# Varying a nanobody against a bacterial winged helix protein

The nanobody in this example covers a β-strand and the adjoining loop on its target, a bacterial winged helix DNA-binding domain-containing protein. This surface presents aromatic rings, charged side chains and exposed backbone.

Target sequence: MADNPTNTTPGRQPPPPAASFPAELDRLIHERIRLGIVSALAAAGRLSFNDLKALLGTSDGNLSVHARKLEEAGYLTTFKSFDDRTPRTEYELTPSGRDALSTYLDQMEQIIRLARPS

Starting nanobody: QVQLVESGGGLVQAGGSLRLSCAASRRTFVIKQMAWFRQAPGKEREFVAKIDWADGSTTYGDSVKGRFTISRDKGKNTVYLQMDSLKPEDTAVYYCAAAVQERRGGILVSDIYWGQGTQVTVSS

Structure prediction before any mutation:
């Protein structure tokens, strides 16, 4: 057999344990616009459609599609009302959405720590 | 959830009158306001009139003030729009809207429901 004996480098560090890697990232939150939505709401509490659109620099249609996906998953609550003569849509995170974001951020922090050893 | 059924649209000559009505289905929600909006082809939706459900106070769009009258029948959950002195510029699809409050999972939420619209055509 032509296999070499062990190529020894004494004192090799083992890789981190598999249990230190985070579980699968939430695919609803792991998207540029949706992460922006939930992060902005976590910081501000309640924001209007127009506030989010301006903050995220996106179109009406794109924001509407992404906000709907988060709402259908139970991460957002939507409030619609008349602001004087104009319909107005506002959003808040649900407790489920806030928990999902917190879990996502914890997982992302772990990934960052592994990629940026101190 | 809420079903809004508009009626009363049609074709009318300039200077004529039409009366629109919109009945809201009964649900566990509380109606706060009802309103009329309109949309002509290629234009943005325009506010027409709004009525507060509890006290009956009204608001009108500038282009219809003095010609249109919104009213309500609380017992029938119905809003009306009396349109007088109609102009060709009033030609549009007219939409009924209801602003409501209800509880979902113990949280008080607000929502707006829209009818499918009724066509009003004013010929010269």
């Amino acid at each position: 057999m032509a296999d070499n004996p062990t190529n020894t480098t004494p004192g090799r560090q083992p890789p981190p344990p598999a249990a230190s890697f985070p579980a699968e990232l939430d695919r609803l939150i792991h998207e540029r616009i949706r992460l922006g939505i939930v992060s902005a709401l976590a910081a501000a509490g309640r924001l209007s459609f127009n506030d989010l659109k301006a903050l995220l620099g996106t179109s009406d249609g794109n924001l509407s599609v992404h906000a709907r996906k988060l709402e259908e998953a139970g991460y957002l609550t939507t409030f619609k009302s008349f602001d004087d003569r104009t319909p107005r849509t506002e959003y808040e995170l649900t407790p489920s959405g806030r928990d999902a974001l917190s879990t996502y951020l914890d997982q992302m922090e772990q990934i960052i720590r592994l990629a940026r050893p101190s | 959830q809420v079903q809004l059924v508009e009626s009363g649209g049609g074709l009318v000559q300039a200077g004529g009158s039409l009366r629109l009505s919109c009945a809201a289905s009964r649900r566990t929600f509380v109606i706060k306001q009802m309103a009329w909006f309109r949309q002509a082809p290629g234009k943005e939706r325009e506010f027409v009139a709004k009525i507060d459900w509890a006290d009956g106070s009204t608001t009108y769009g500038d282009s219809v003030k003095g010609r249109f009258t919104i009213s309500r029948d609380k017992g029938k959950n119905t809003v009306y729009l009396q349109m007088d002195s109609l102009k060709p510029e009033d030609t549009a699809v007219y939409y009924c809207a209801a602003a409501v409050q209800e509880r979902r999972g113990g949280i008080l939420v607000s929502d707006i429901y829209w009818g499918q619209g009724t066509q009003v055509t004013v010929s010269s």

All structures and outcomes described here come from computation, not from measurements of binding. Residues are numbered sequentially along each chain, without an antibody numbering scheme.

In the starting model, the binder's CDR3 runs alongside target Phe79 and Lys80. Binder Gln33, Ala35, Phe37, Lys50, Ala99 and Ile112 surround target Phe82, while framework residues of the binder meet target Arg85 and Pro87. Each variant is made from the best design so far and compared with it.

## F29S/E102I

F29S/E102I is expected to leave affinity for the target about the same. Binder position 29 in CDR1 loses an aromatic ring and position 102 in CDR3 loses a charge, but neither makes a lasting target contact before or after, which probably explains the indifference. The starting design is retained.

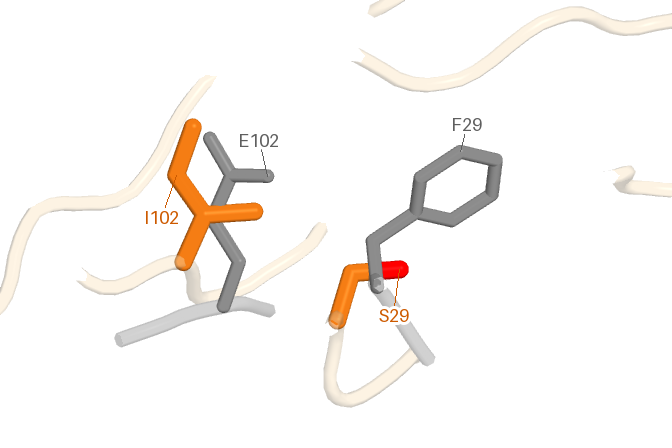
F29S/E102I, with old side chains gray and new ones orange; target residues, blue in the close-ups, are too distant to appear here. The close-ups each come from a single predicted structure, whose polar contacts are dashed; some don't hold up in repeat predictions, and the text doesn't count them.

## K50W

Bearing K50W, the binder is predicted to bind less strongly. Its Lys50, in CDR2, lies against target Phe82 and donates a hydrogen bond to the backbone of target Asp84. The variant cannot be placed reliably on the target, but a rigid indole plausibly fits poorly where a slender, flexible chain reached a polar partner. Lys50 stays.

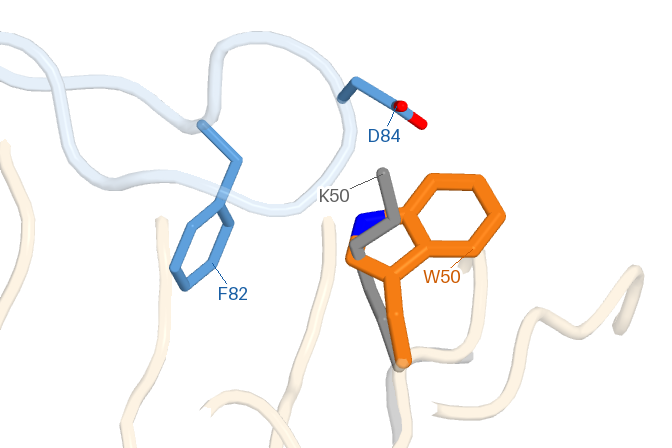
K50W superimposed on the earlier design's pose, with target Phe82 and Asp84.

## I112L

I112L, in CDR3, leaves modelled binding essentially as it is. Leucine touches target Lys80, Ser81, Phe82 and Pro87, just as isoleucine does. Elsewhere the binder gains contacts with target Phe82 and Thr77 and loses some with Pro87. The isomers appear to serve about equally well, and Ile112 is kept.

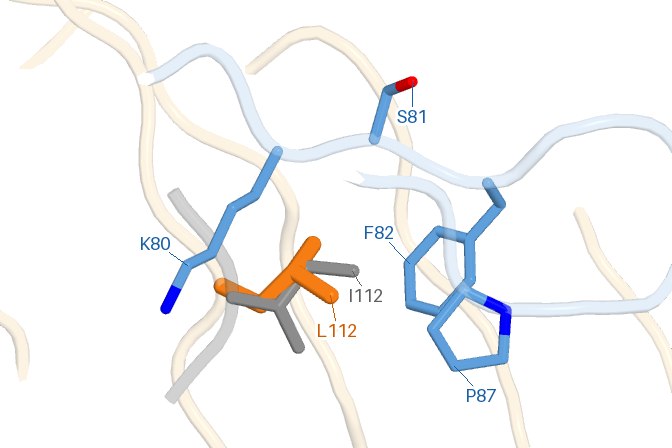
I112L beside target Lys80, Ser81, Phe82 and Pro87.

## S110V

If S110V is introduced, predicted binding improves. Binder Ser110, in CDR3, bonds to the backbone of target Lys80 through both its main chain and its hydroxyl. Valine gives up the hydroxyl, but its main chain pairs with target Thr78 as well as Lys80, and its side chain rests on target Phe79.

β-Branched residues favor an extended backbone, so valine probably steadies the strand pairing while covering an aromatic ring. Binder Gln33 also gains hydrogen bonds to target Asp83 and the Phe82 backbone, and binder Lys50 exchanges its bond to target Asp84 for a salt bridge with Asp83. S110V is carried forward.

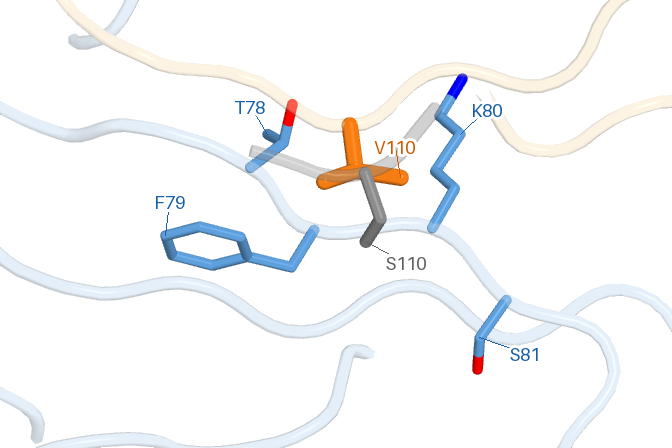
S110V alongside target Thr78, Phe79, Lys80 and Ser81.

## T59D/D111E

Modelling T59D/D111E suggests better binding. In the binder's CDR2, Thr59 only grazes target Arg85, whereas Asp59 packs against it and forms a salt bridge. In CDR3, Asp111 already pairs with target Lys80, and the longer Glu111 keeps that salt bridge while adding packing. Binder Arg104 also gains a salt bridge with target Glu71.

Both acids suit their basic partners, although their separate contributions are unknown. Both substitutions enter the best design so far.

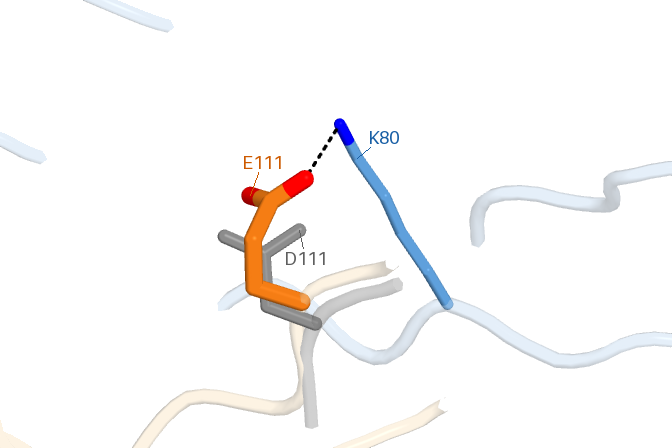
D111E beside target Lys80.

## D59W/A99I/R104A

For D59W/A99I/R104A, predicted affinity is sharply down. The binder loses the charges that pair Asp59 with target Arg85 and Arg104 with target Glu71, and its CDR3 gains a branched side chain where Ala99 skims target Lys80 and Phe82. No dependable pose emerges, so lost charge pairing and crowding both remain possible causes. The variant is set aside.

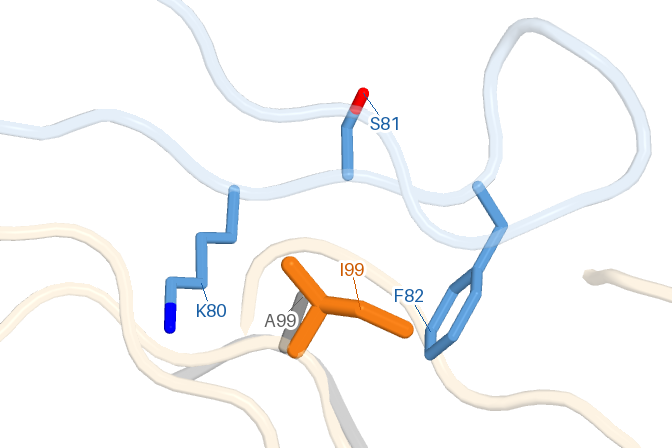
A99I overlaid on the earlier design's pose, with target Lys80, Ser81 and Phe82.

## A35P/R104D/I112D

A35P/R104D/I112D is expected to lower affinity greatly. Its contacts are uncertain, but each substitution carries a plausible cost. Proline replaces binder Ala35, a CDR1 residue touching target Phe82, and may distort the backbone. Binder Asp104 puts a negative charge where arginine paired with target Glu71. Binder Asp112 brings a carboxylate to the place where isoleucine covered target Phe82 and Pro87. None is kept.

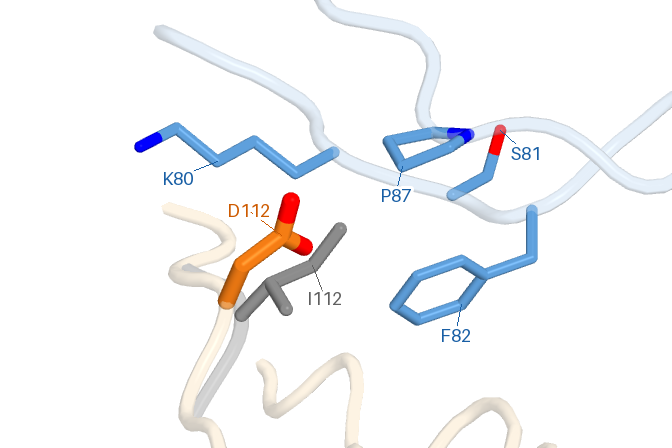
I112D with target Lys80, Ser81, Phe82 and Pro87.

## A35Y/D59S/E111T

With A35Y/D59S/E111T, the binder is predicted to bind far less strongly. Tyrosine may be too large for the space binder Ala35 occupies beside target Phe82. Binder Ser59 and Thr111, being neutral, cannot preserve the salt bridges to target Arg85 and Lys80. The model offers no trustworthy arrangement to distinguish these effects, and the variant is dropped.

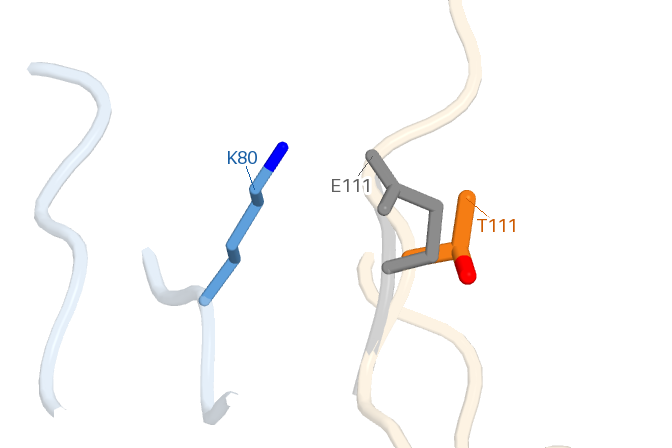
E111T placed on the earlier design's pose, near target Lys80.

## E111Q

E111Q on its own weakens computed binding. Binder Glu111 lies against target Lys80 and forms a salt bridge with it, whereas the similarly sized but neutral glutamine only brushes target Thr78 and Lys80. The bridge from binder Arg104 to target Glu71 also disappears, as does packing of binder Trp114 on target Pro87. The charge seems useful in this version of CDR3, and the substitution is not adopted here.

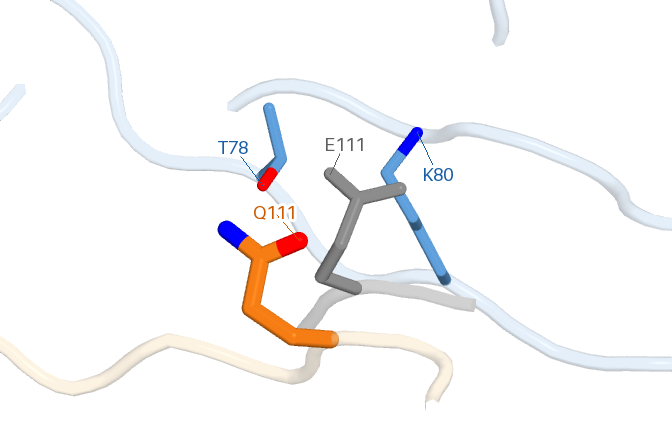
E111Q beside target Thr78 and Lys80.

## A99V/R104Y/I112M

If A99V/R104Y/I112M is introduced, the prediction is a large impairment. Binder Val99 packs against target Ser81 and Phe82, and binder Met112 covers much the same surface as isoleucine. Binder Tyr104, however, finds no stable partner in place of target Glu71.

Binder Lys50 also leaves target Phe82, binder Gln33 loses its bond to target Asp83, and binder Asp59 approaches the like charge of target Asp84. The new side chains may unsettle their neighbors, though no single substitution can be blamed. The best design so far stands.

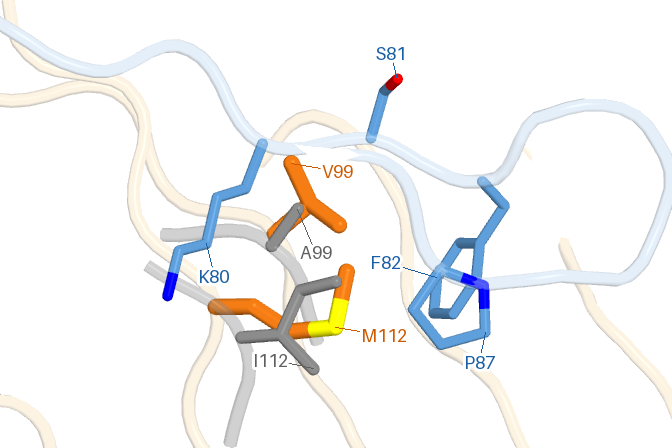
I112M and A99V with target Lys80, Ser81, Phe82 and Pro87.

## A97M

Modelling A97M suggests much poorer binding. Binder Ala97, at the base of CDR3, touches target Phe82. Methionine yields no reliable complex, and the likeliest inference is that its longer chain takes up space the target's ring needs. Ala97 is retained.

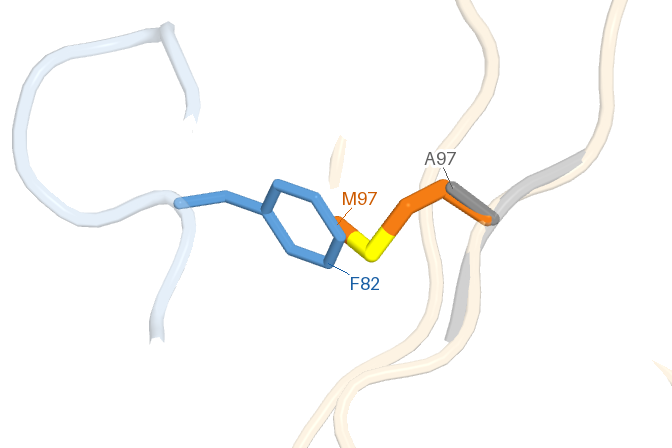
A97M superimposed on the earlier design's pose, with target Phe82.

## A97V/R104D

For A97V/R104D, expected affinity falls steeply. Valine enlarges binder position 97 next to target Phe82, and aspartate reverses the binder charge that paired with target Glu71. The new contacts cannot be established. Crowding would agree with A97M, but repulsion could also contribute, and neither substitution is kept.

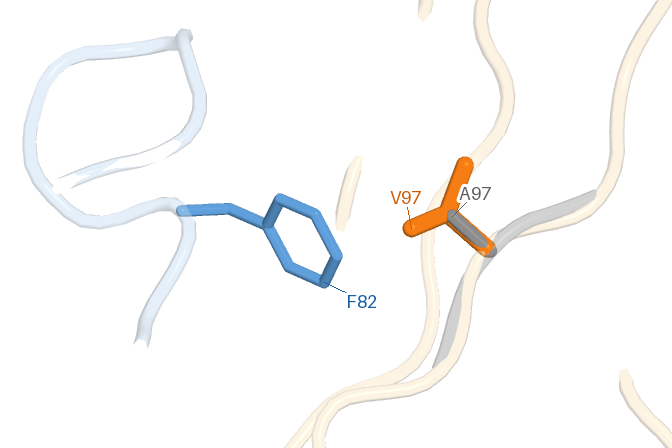
A97V overlaid on the earlier design's pose, beside target Phe82.

## I107N/V109G/E111Q

I107N/V109G/E111Q, all within CDR3, is expected to raise affinity. Binder Ile107 simply rests on target Thr77. Asparagine keeps that contact, reaches target Thr94 and adds a hydrogen bond to the backbone of target Gly74. Binder position 109 touches the target only lightly as either valine or glycine. Binder Gln111 again gives up the salt bridge to target Lys80. Nearby, binder Arg104 gains packing on target Glu71, and binder Leu108 loses a backbone hydrogen bond to target Thr77.

Because E111Q alone is unfavorable, the other substitutions evidently offset or remove its cost. Perhaps glycine lets the loop bend so that asparagine reaches its partner, but their roles are not tested separately. All three are carried forward.

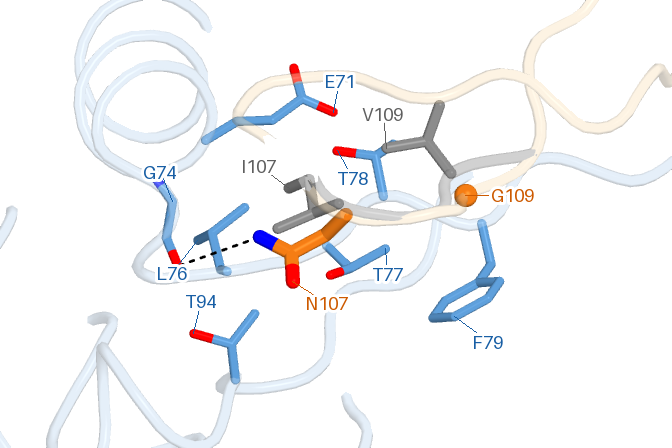
I107N and V109G with target Glu71, Gly74, Thr77, Thr78, Phe79 and Thr94.

## A99Q/V110H

Bearing A99Q/V110H, the binder is predicted to bind with much the same strength. Its Gln99 keeps alanine's contact with target Phe82, touches Ser81 and bonds to the Lys80 backbone. Its His110 preserves valine's strand pairing and contact with target Phe79, so β-branching is not essential there. Losses elsewhere may balance the gains: binder Gln33 and Ala97 each give up a contact with target Phe82, and binder Asp59 no longer packs against target Arg85. Ala99 and Val110 remain.

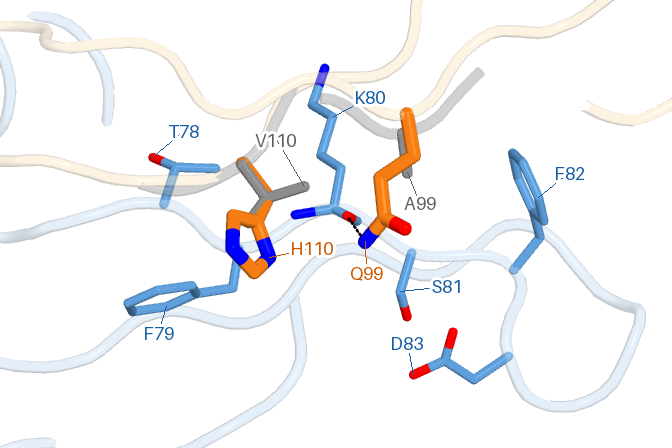
V110H and A99Q along target residues Thr78 through Asp83.

## L108I

L108I, in CDR3, weakens modelled binding. Either isomer makes only glancing contact with target Thr77 and Phe79, so the residue's own contacts do not explain the result. Neighboring binder Asn107, however, loses its hydrogen bond to target Gly74 and its packing on Thr77. Branching closer to the backbone may shift the loop. Leu108 stays.

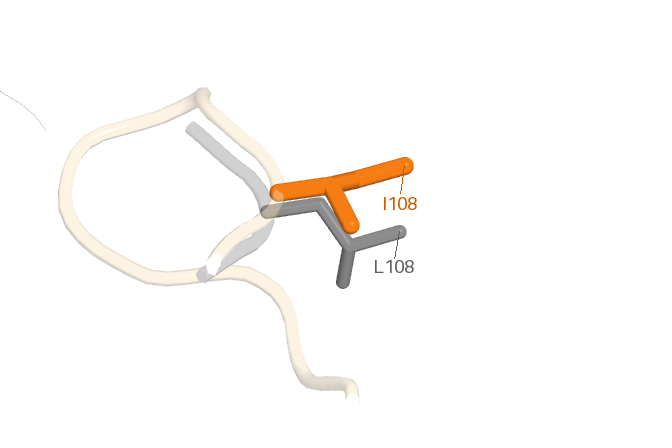
L108I, with no target residue near enough to be drawn.

## N107Y/L108S/I112W

If N107Y/L108S/I112W is introduced, predicted binding suffers badly. The binder loses the Asn107 amide that bonds to target Gly74, trades the lightly contacting Leu108 for serine, and gains a bulky indole where Ile112 fits against target Phe82 and Pro87. With no convincing pose, both a disturbed loop and crowding are possible explanations. The variant is not kept.

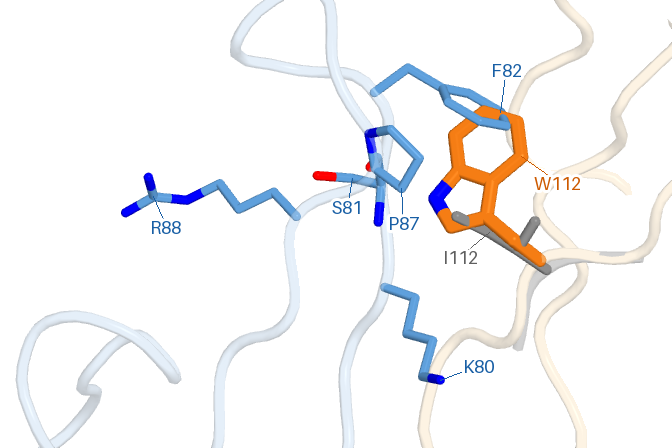
I112W placed on the earlier design's pose, with target Lys80, Ser81, Phe82, Pro87 and Arg88.

## T59D/I107N/V109G/S110V/D111Q

The best design overall carries T59D/I107N/V109G/S110V/D111Q, with position 111 reaching glutamine by way of glutamate. It is predicted to bind far better than the starting nanobody, and its interface is modelled with confidence.

Final sequence: QVQLVESGGGLVQAGGSLRLSCAASRRTFVIKQMAWFRQAPGKEREFVAKIDWADGSTDYGDSVKGRFTISRDKGKNTVYLQMDSLKPEDTAVYYCAAAVQERRGGNLGVQIYWGQGTQVTVSS

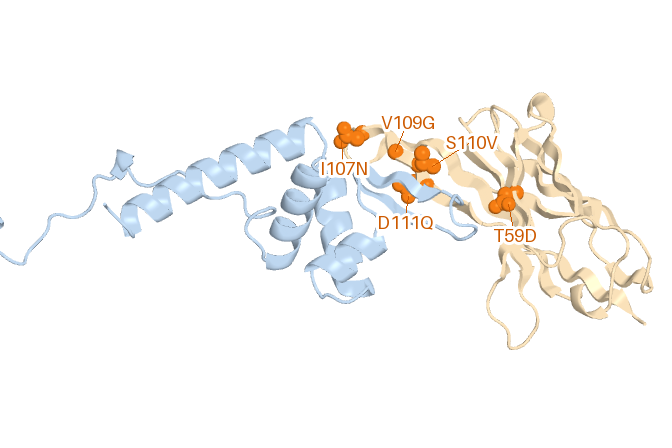
The final complex, with the target pale blue, the binder pale orange and side chains that differ from the start as orange spheres.

The predictions favor a close-fitting pocket for target Phe82, lined by binder Gln33, Ala35, Phe37, Lys50, Ala97, Ala99 and Ile112. Binder position 97 appears to need a small side chain, position 50 prefers lysine to tryptophan, and position 112 accepts isoleucine or leucine. Alanine is the safest choice at 35, although its replacements are tested only in combination. Position 99 tolerates glutamine alongside V110H, whereas the combinations containing valine or isoleucine there fare poorly.

Along the target strand, the models favor backbone pairing from binder position 110, with a side chain such as valine that covers target Phe79. They also favor Asn107, Leu108 and Gly109 together in the binder's loop. Around target Arg85, the preferred design supplies the acids Asp59 and Asp62. An acid at binder position 111 helps in the earlier loop, but the remodelled one performs well without it.

The changes to avoid, on these predictions, are large rings or a buried acid in the pocket for target Phe82, and any added bulk at binder position 97. Binder Arg104 is also worth keeping opposite target Glu71, since every variant that replaces it is computed to bind far worse, though always in company with other substitutions.